# Side-chain substitutions in a minibinder against an LGFP repeat protein

The target was an LGFP repeat-containing protein from Microbacterium, possibly a single domain of it.

Target sequence: SAGPYRANYLAAGGPSGPWGWPTGAAACRLAGGGCTMSFQAGVVAWSTATGSVLIPQILATEWTRRGATDSALGYPTAPATVSGTVTTQRFQNGTLAYDASTKTYS

Starting binder, 76 residues: DAAEIAALLRQLSPEDQQFIFDVVTRRPPTASDVERARRILRRVTGGEGEEREKAILRQLRELFADLAEDPADAAR

Backbone model:
């Protein structure tokens, strides 16, 4: 019951680390399965192909609106980066960005 | 309610947060572990009482027990 999220959580620094404490239960898909789980910092998404990757809350909101793991983007593949006012993250099938100056996603 | 508990726990020192995490994710903790965990929690709950401390530990144990299934287990 404390599967790969627990090990990856500890590796990321645990409860005092960048994810913070969990704020919701895990949601997992059985076949070929990946999981998401909400933490203080955002949503952590995991799959066998991508490992565990934190989606910061500002991006997680839009990713979830698009369908989360069922969205066209799929799972995140790299940490989010910030350049100026823009936070960007790579996913399996594209990128998601938020520009704080215009409050728009792309 | 889980977000409220998370906010309380982030008030703790990193060392105390790690201890609470260990207590809720390890095999059944000793009575001494539980007592220490409760003393730590009492500092942030303002002495709301033993039942609040126990409820927090129980909810955390449930949350971590429900963390993502091991992919190997899910594939069985």
């Amino acid at each position: 019951s404390a599967g790969p999220y627990r090990a990856n959580y500890l590796a990321a620094g645990g409860p005092s680390g960048p994810w913070g404490w969990p704020t919701g239960a895990a949601a997992c898909r059985l076949a070929g399965g990946g999981c998401t789980m909400s933490f203080q910092a955002g949503v952590v998404a995991w799959s066998t192909a991508t490992g565990s990757v934190l989606i910061p809350q500002i991006l997680a909101t839009e990713w979830t609106r698009r369908g989360a793991t069922d969205s066209a983007l799929g799972y995140p593949t790299a940490p989010a980066t910030v350049s100026g006012t823009v936070t960007t993250q790579r996913f399996q099938n594209g990128t998601l960005a938020y520009d704080a100056s215009t409050k728009t996603y792309s | 309610d889980a977000a409220e508990i998370a906010a309380l726990l982030r008030q703790l020192s990193p060392e105390d947060q790690q201890f609470i995490f260990d207590v809720v994710t390890r095999r059944p903790p000793t009575a001494s572990d539980v007592e220490r965990a409760r003393r730590i929690l009492r500092r942030v709950t303002g002495g709301e009482g033993e039942e609040r401390e126990k409820a927090i530990l129980r909810q955390l144990r449930e949350l971590f027990a429900d963390l993502a299934e091991d992919p190997a287990d899910a594939a069985r």

The target site comprised a helical face (Tyr5, Arg6, Tyr9, Leu10), loop residues including Pro15, Ser16, Trp21 to Ala26 and Gln40, and the strand residues Met37 and Phe39. All structures and binding effects below were predicted, not measured in a laboratory. Each binder mutant was compared with the reference, the best design up to that point.

## Helices 1 and 2 along the target's helix and loop

The first mutant combined Q17W and T25R. Binder Gln17 had hydrogen-bonded to target Trp21, and binder Thr25 to target Arg6. The calculation strongly disfavored the pair and found no reliable binding mode. Tryptophan may have been too bulky, and the arginine may have been repelled by target Arg6.

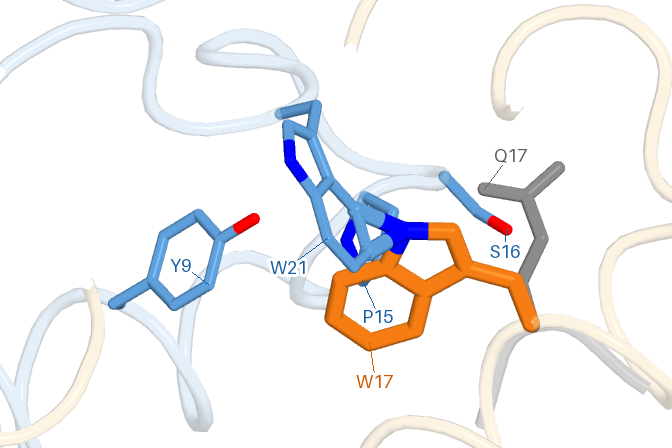
Q17W beside target Tyr9, Pro15, Ser16 and Trp21, with the old side chain gray, the new one orange and target residues blue. The close-ups each come from a single predicted structure, whose polar contacts are dashed; a bond that most other predictions lack is treated as absent in the text.

Q18R and P28R altered a helix 2 glutamine that grazed target Leu10 and Pro15, and a loop proline with no stable contact. The modelled interface improved, and this mutant became the reference. Arg18 lay against target Leu10, perhaps through its long aliphatic stem, while Arg28 stayed clear. Elsewhere, binder Asp66 gained a hydrogen bond to the backbone of target Ala26.

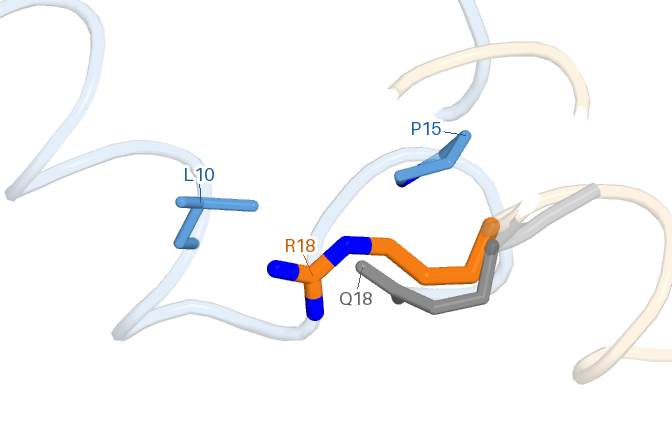
Q18R with target Leu10 and Pro15.

A7L, L9I and R18H came next. Binder Ala7 had brushed target Gln40, Leu9 had rested on target Trp21, and Arg18 on target Leu10. The set was predicted to be deleterious. Leu7 and Ile9 kept similar contacts, while His18 moved to target Pro15 and hydrogen-bonded to Ser16. The contacts offered no clear explanation, though β-branched isoleucine may have suited helix 1 poorly.

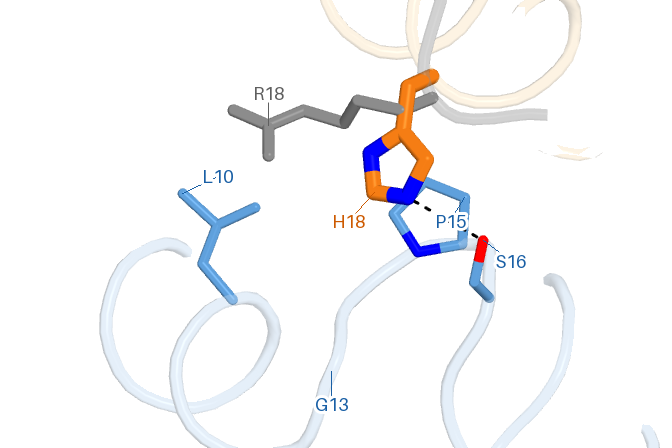
R18H with target Leu10, Pro15 and Ser16.

A7E and F21N replaced the same peripheral alanine and a helix 2 phenylalanine that contacted target Tyr9, Leu10, Pro15 and Trp21. This mutant was expected to be a much weaker binder. The binder shifted, and Asn21 reached only target Pro15 and Trp21, while Glu7 stayed marginal. A small amide probably could not cover this hydrophobic patch.

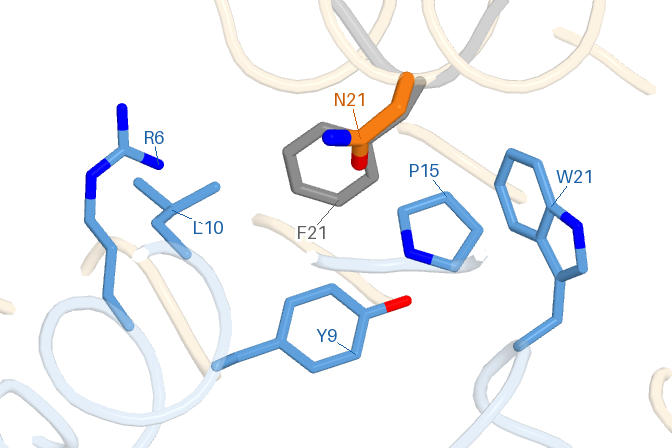
F21N with target Tyr9, Leu10, Pro15 and Trp21.

## Around target Trp21

L9A and I20V shortened two binder side chains lying on target Trp21, and D73E lengthened a helix 5 aspartate that lacked a stable contact. The calculation favored the combination, which was carried forward. Ala9 still touched the indole ring, Val20 only skimmed it, and Glu73 formed a salt bridge with target Arg6. The extra methylene plausibly brought the charges within reach, although the trimming may also have helped.

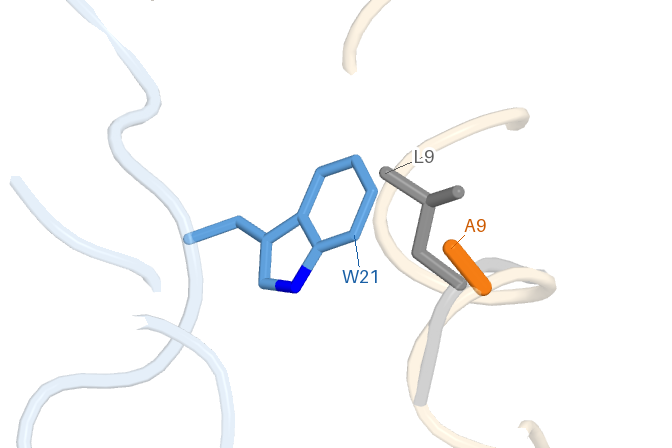
L9A beside target Trp21.

F64L was paired with E69A. Phe64, in helix 4, had contacted target Trp21 and Pro22, and loop residue Glu69 had only approached target Arg6. The pair was predicted to be neutral and was not kept. Leu64 preserved both contacts, suggesting that an aromatic ring was unnecessary, and Ala69 remained peripheral.

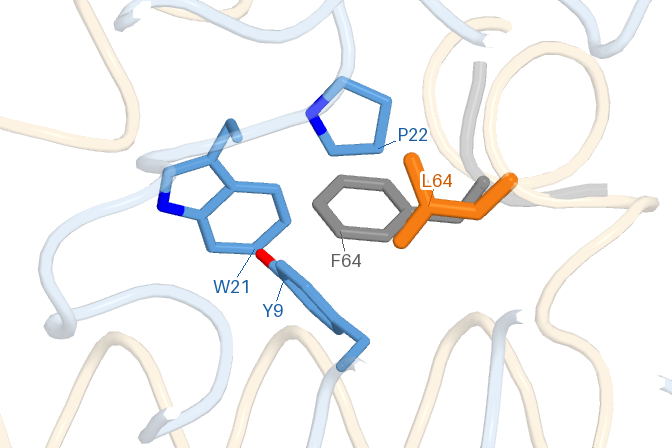
F64L with target Tyr9, Trp21 and Pro22.

## The Pro15–Ser16 edge and Gln40

P14N and R18W changed helix 2 residues that, in this reference, touched target Ser16 and Pro15, respectively. The modelled interface was about as good as before, so the reference stood. Asn14 kept its contact, and Trp18 spread over target Leu10, Gly14 and Pro15 and hydrogen-bonded to Ser16. Broader coverage of this edge apparently added little.

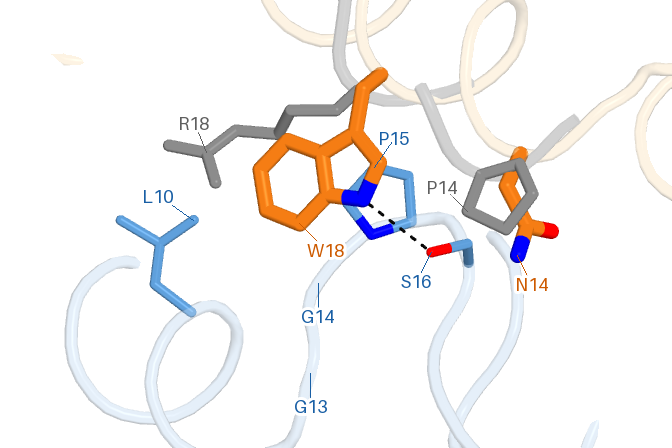
R18W and P14N with target Leu10, Gly14, Pro15 and Ser16.

The next mutant carried A6T and T25I. Binder Ala6 had sat against target Trp21 with its backbone hydrogen-bonded to target Gln40, and Thr25 had bonded to target Arg6. The modelled interface deteriorated sharply. Both hydrogen bonds vanished, and the new side chains made only glancing contact. Threonine may have crowded the close approach to Gln40, and isoleucine had no hydroxyl to offer Arg6.

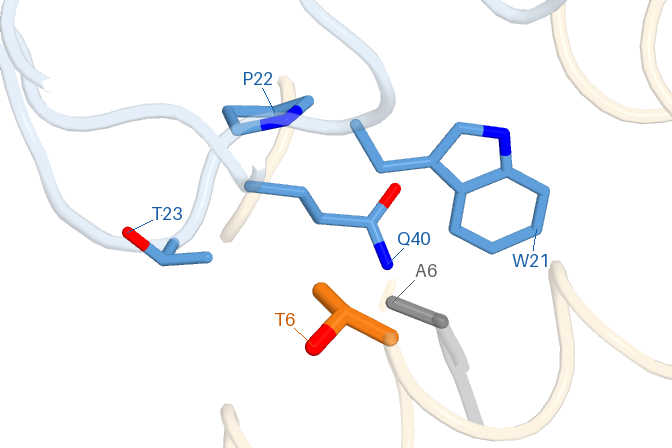
A6T with target Trp21, Thr23 and Gln40.

## Helices 4 and 5 and their partners across the site

Q17I, A65H and L67W were introduced together. Binder Gln17 had bonded to target Trp21, Ala65 had no lasting contact, and Leu67 had nestled among target Tyr5, Tyr9, Pro22, Met37 and Phe39. The set was predicted to be highly deleterious, and no dependable complex emerged. Tryptophan probably overfilled the pocket, and isoleucine could not supply the glutamine's hydrogen bond.

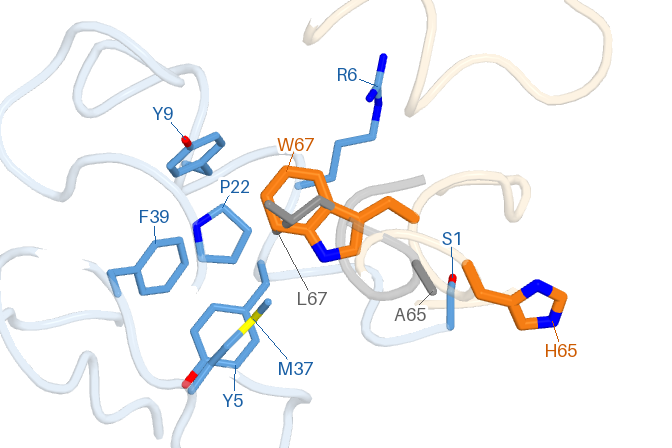
L67W and A65H, overlaid on the earlier design's pose, with target Tyr5, Tyr9, Pro22, Met37 and Phe39.

A9V, D66W and E73Y replaced the alanine on target Trp21, the aspartate bonded to the backbone of target Ala26, and the glutamate paired with target Arg6. A far weaker binder was expected. The pose moved: Val9 still met the indole, Trp66 leaned on target Tyr5 and Ala26 without the hydrogen bond, and Tyr73 disengaged. Aromatic bulk seemed a poor exchange for two polar interactions.

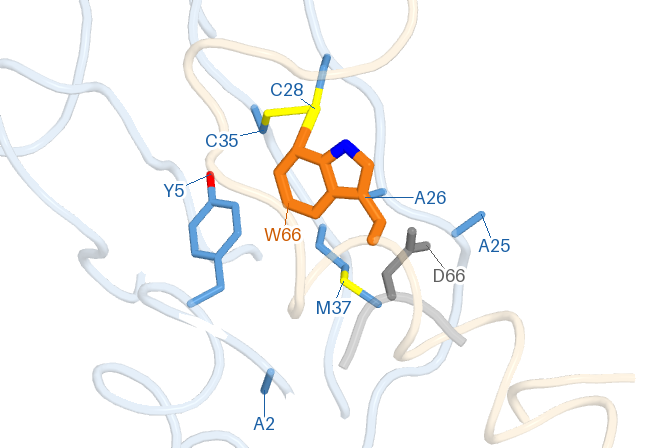
D66W with target Tyr5, Ala26 and Met37.

P14Q and E73K altered the proline against target Ser16 and the salt-bridging glutamate. The calculation disfavored this mutant. Gln14 retained its contact, but Lys73 found no stable partner. Placing a positive charge near target Arg6 was the likelier cause.

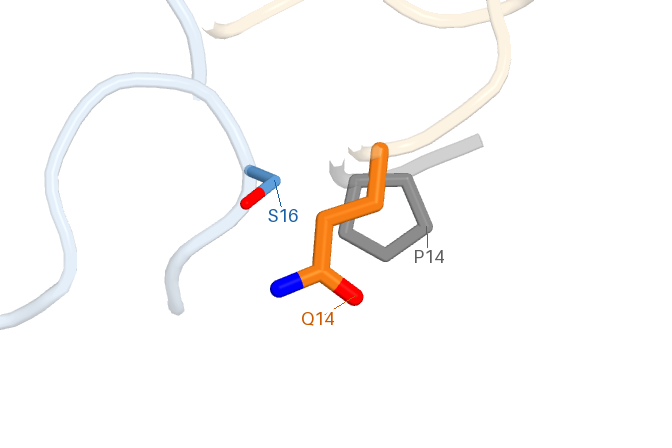
P14Q beside target Ser16.

F21Q, L60K and L63H made three nonpolar binder positions polar. Phe21 had covered target Tyr9, Leu10 and Pro15, Leu60 had touched target Trp21, and Leu63 target Pro22 and Thr23. The mutant was heavily disfavored by the calculation, which could not place it with confidence. Burying polar groups against this largely nonpolar surface was presumably costly.

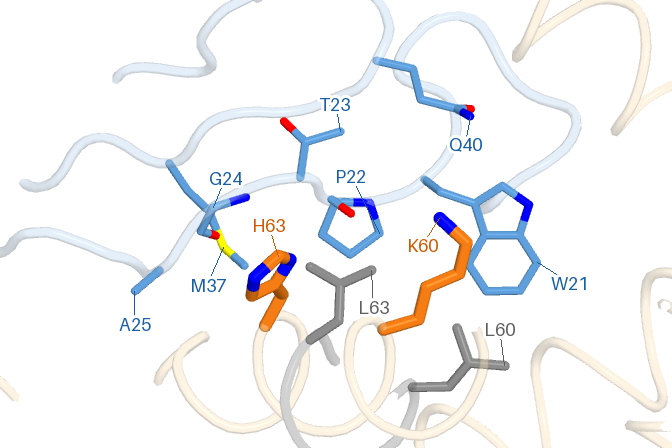
L63H and L60K with target Trp21, Pro22 and Thr23.

## The loop backbone at Pro15–Gly17

R10Y was combined with A68D. Arg10, in helix 1, had hydrogen-bonded to the backbone of target Pro15, Ser16 and Gly17, and loop residue Ala68 had grazed target Arg6. The modelled interface deteriorated. Tyr10 contacted only target Gln40, Asp68 stayed marginal, and binder Gln17 and Thr25 lost their hydrogen bonds. A guanidinium group can donate to several carbonyls at once, which tyrosine probably could not replace.

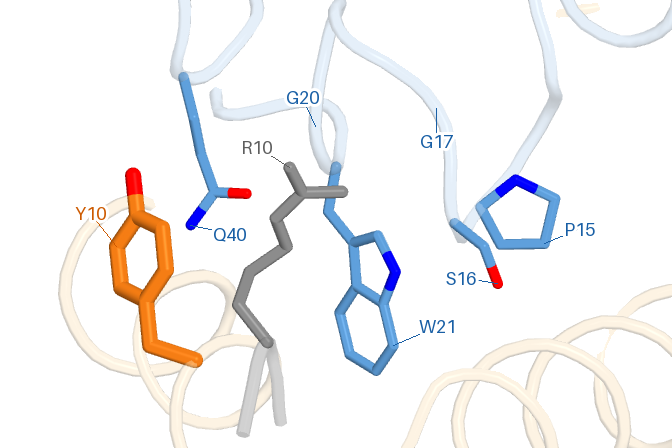
R10Y with target Pro15, Ser16, Gly17 and Gln40.

## Helix 4 over target Trp21 to Ala26

R43K changed a helix 3 arginine with no persistent target contact, and F64A truncated the phenylalanine on target Trp21 and Pro22. The pair was predicted to be beneficial and became the reference. Lys43 also stayed off the target, and Ala64 scarcely reached target Pro22, but binder Val20 and Phe21 now packed against target Trp21. Removing the ring may have let helix 2 settle closer.

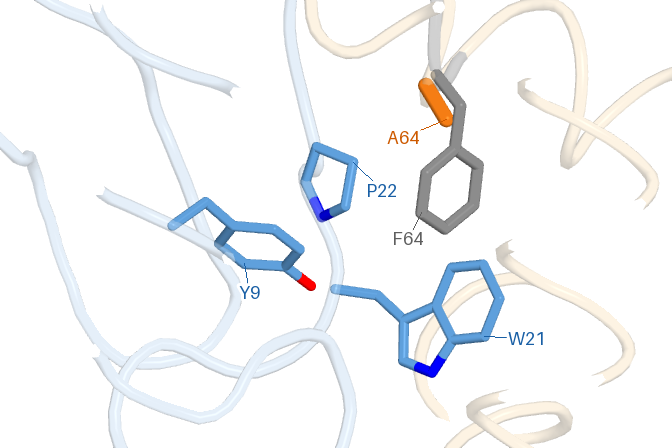
F64A with target Tyr9, Trp21 and Pro22.

L63V, A64M and D66P all fell in helix 4, where Leu63 had touched target Thr23, Ala64 had skimmed target Pro22, and Asp66 had bonded to target Ala26. This mutant was expected to be a weaker binder. Val63 moved to target Pro22 and Gly24, and Met64 reached target Trp21, which binder Phe21 no longer contacted. Pro66 lost the hydrogen bond and may have strained the helix.

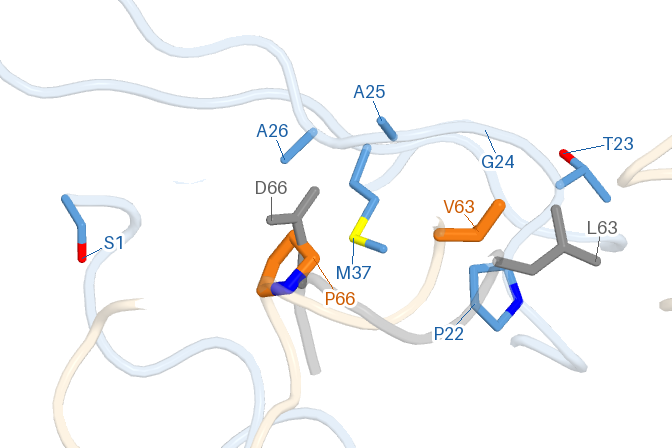
D66P and L63V with target Pro22, Thr23, Gly24 and Ala26.

A64Y and D66Y placed tyrosines at the alanine near target Pro22 and the aspartate bonded to target Ala26. The calculation disfavored them. Tyr64 contacted target Trp21 and hydrogen-bonded to the Pro22 backbone, while Tyr66 touched target Tyr5, Ala26, Cys28 and Cys35 without the aspartate's hydrogen bond. Binder Leu60, Leu63 and Leu67 each lost a contact, suggesting that the rings disturbed the seating of helix 4.

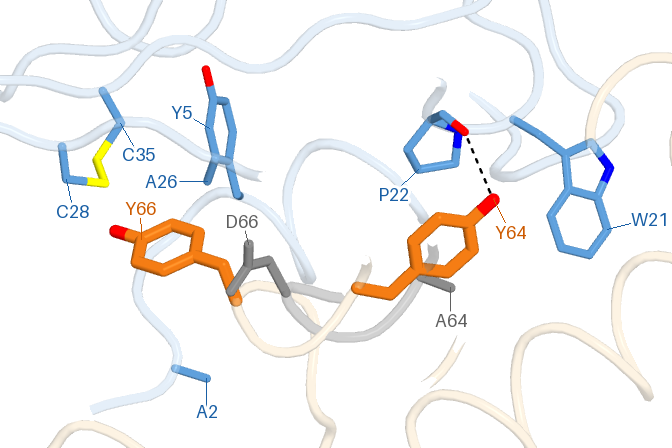
D66Y and A64Y with target Tyr5, Trp21, Pro22 and Ala26.

## The final interface

The best design carried L9A, Q18R, I20V, P28R, R43K, F64A and D73E. Its modelled interface was confident, and it was predicted to be a much stronger binder than the starting design.

Final sequence: DAAEIAALARQLSPEDQRFVFDVVTRRRPTASDVERARRILRKVTGGEGEEREKAILRQLRELAADLAEDPAEAAR

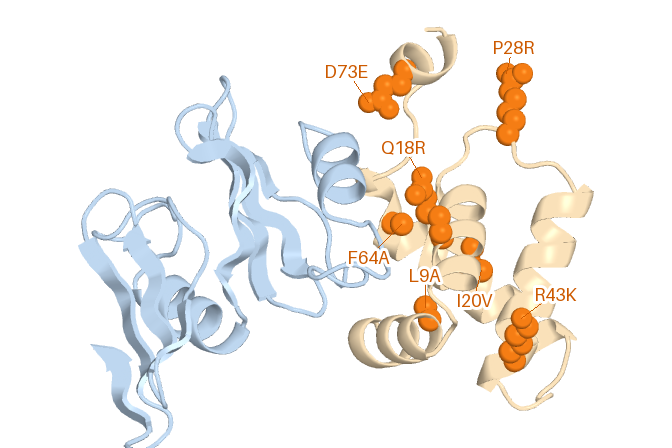
The final complex, with the target pale blue, the binder pale orange and side chains that differ from the start as orange spheres.

Because substitutions always came in groups, individual preferences remained inferences. The predictions favored two hydrophobic anchors on the binder: Phe21 across target Tyr9, Leu10, Pro15 and Trp21, and Leu67 in the pocket lined by target Tyr5, Tyr9, Pro22, Met37 and Phe39. Around target Trp21 and Pro22, they favored compact nonpolar side chains, with alanine at binder positions 6, 9 and 64 and valine at 20, supported by leucines at 60 and 63.

They also favored specific polar partners: binder Arg10 for the target's Pro15–Gly17 backbone, Gln17 for target Trp21, Asp66 for the target Ala26 backbone, and Thr25 and Glu73 for target Arg6. Binder position 18 tolerated either arginine or tryptophan. The changes to avoid, by these predictions, were positive charge near target Arg6, polar residues on the hydrophobic patch, tryptophan in the leucine pocket, and trading an established hydrogen bond or salt bridge for bulk.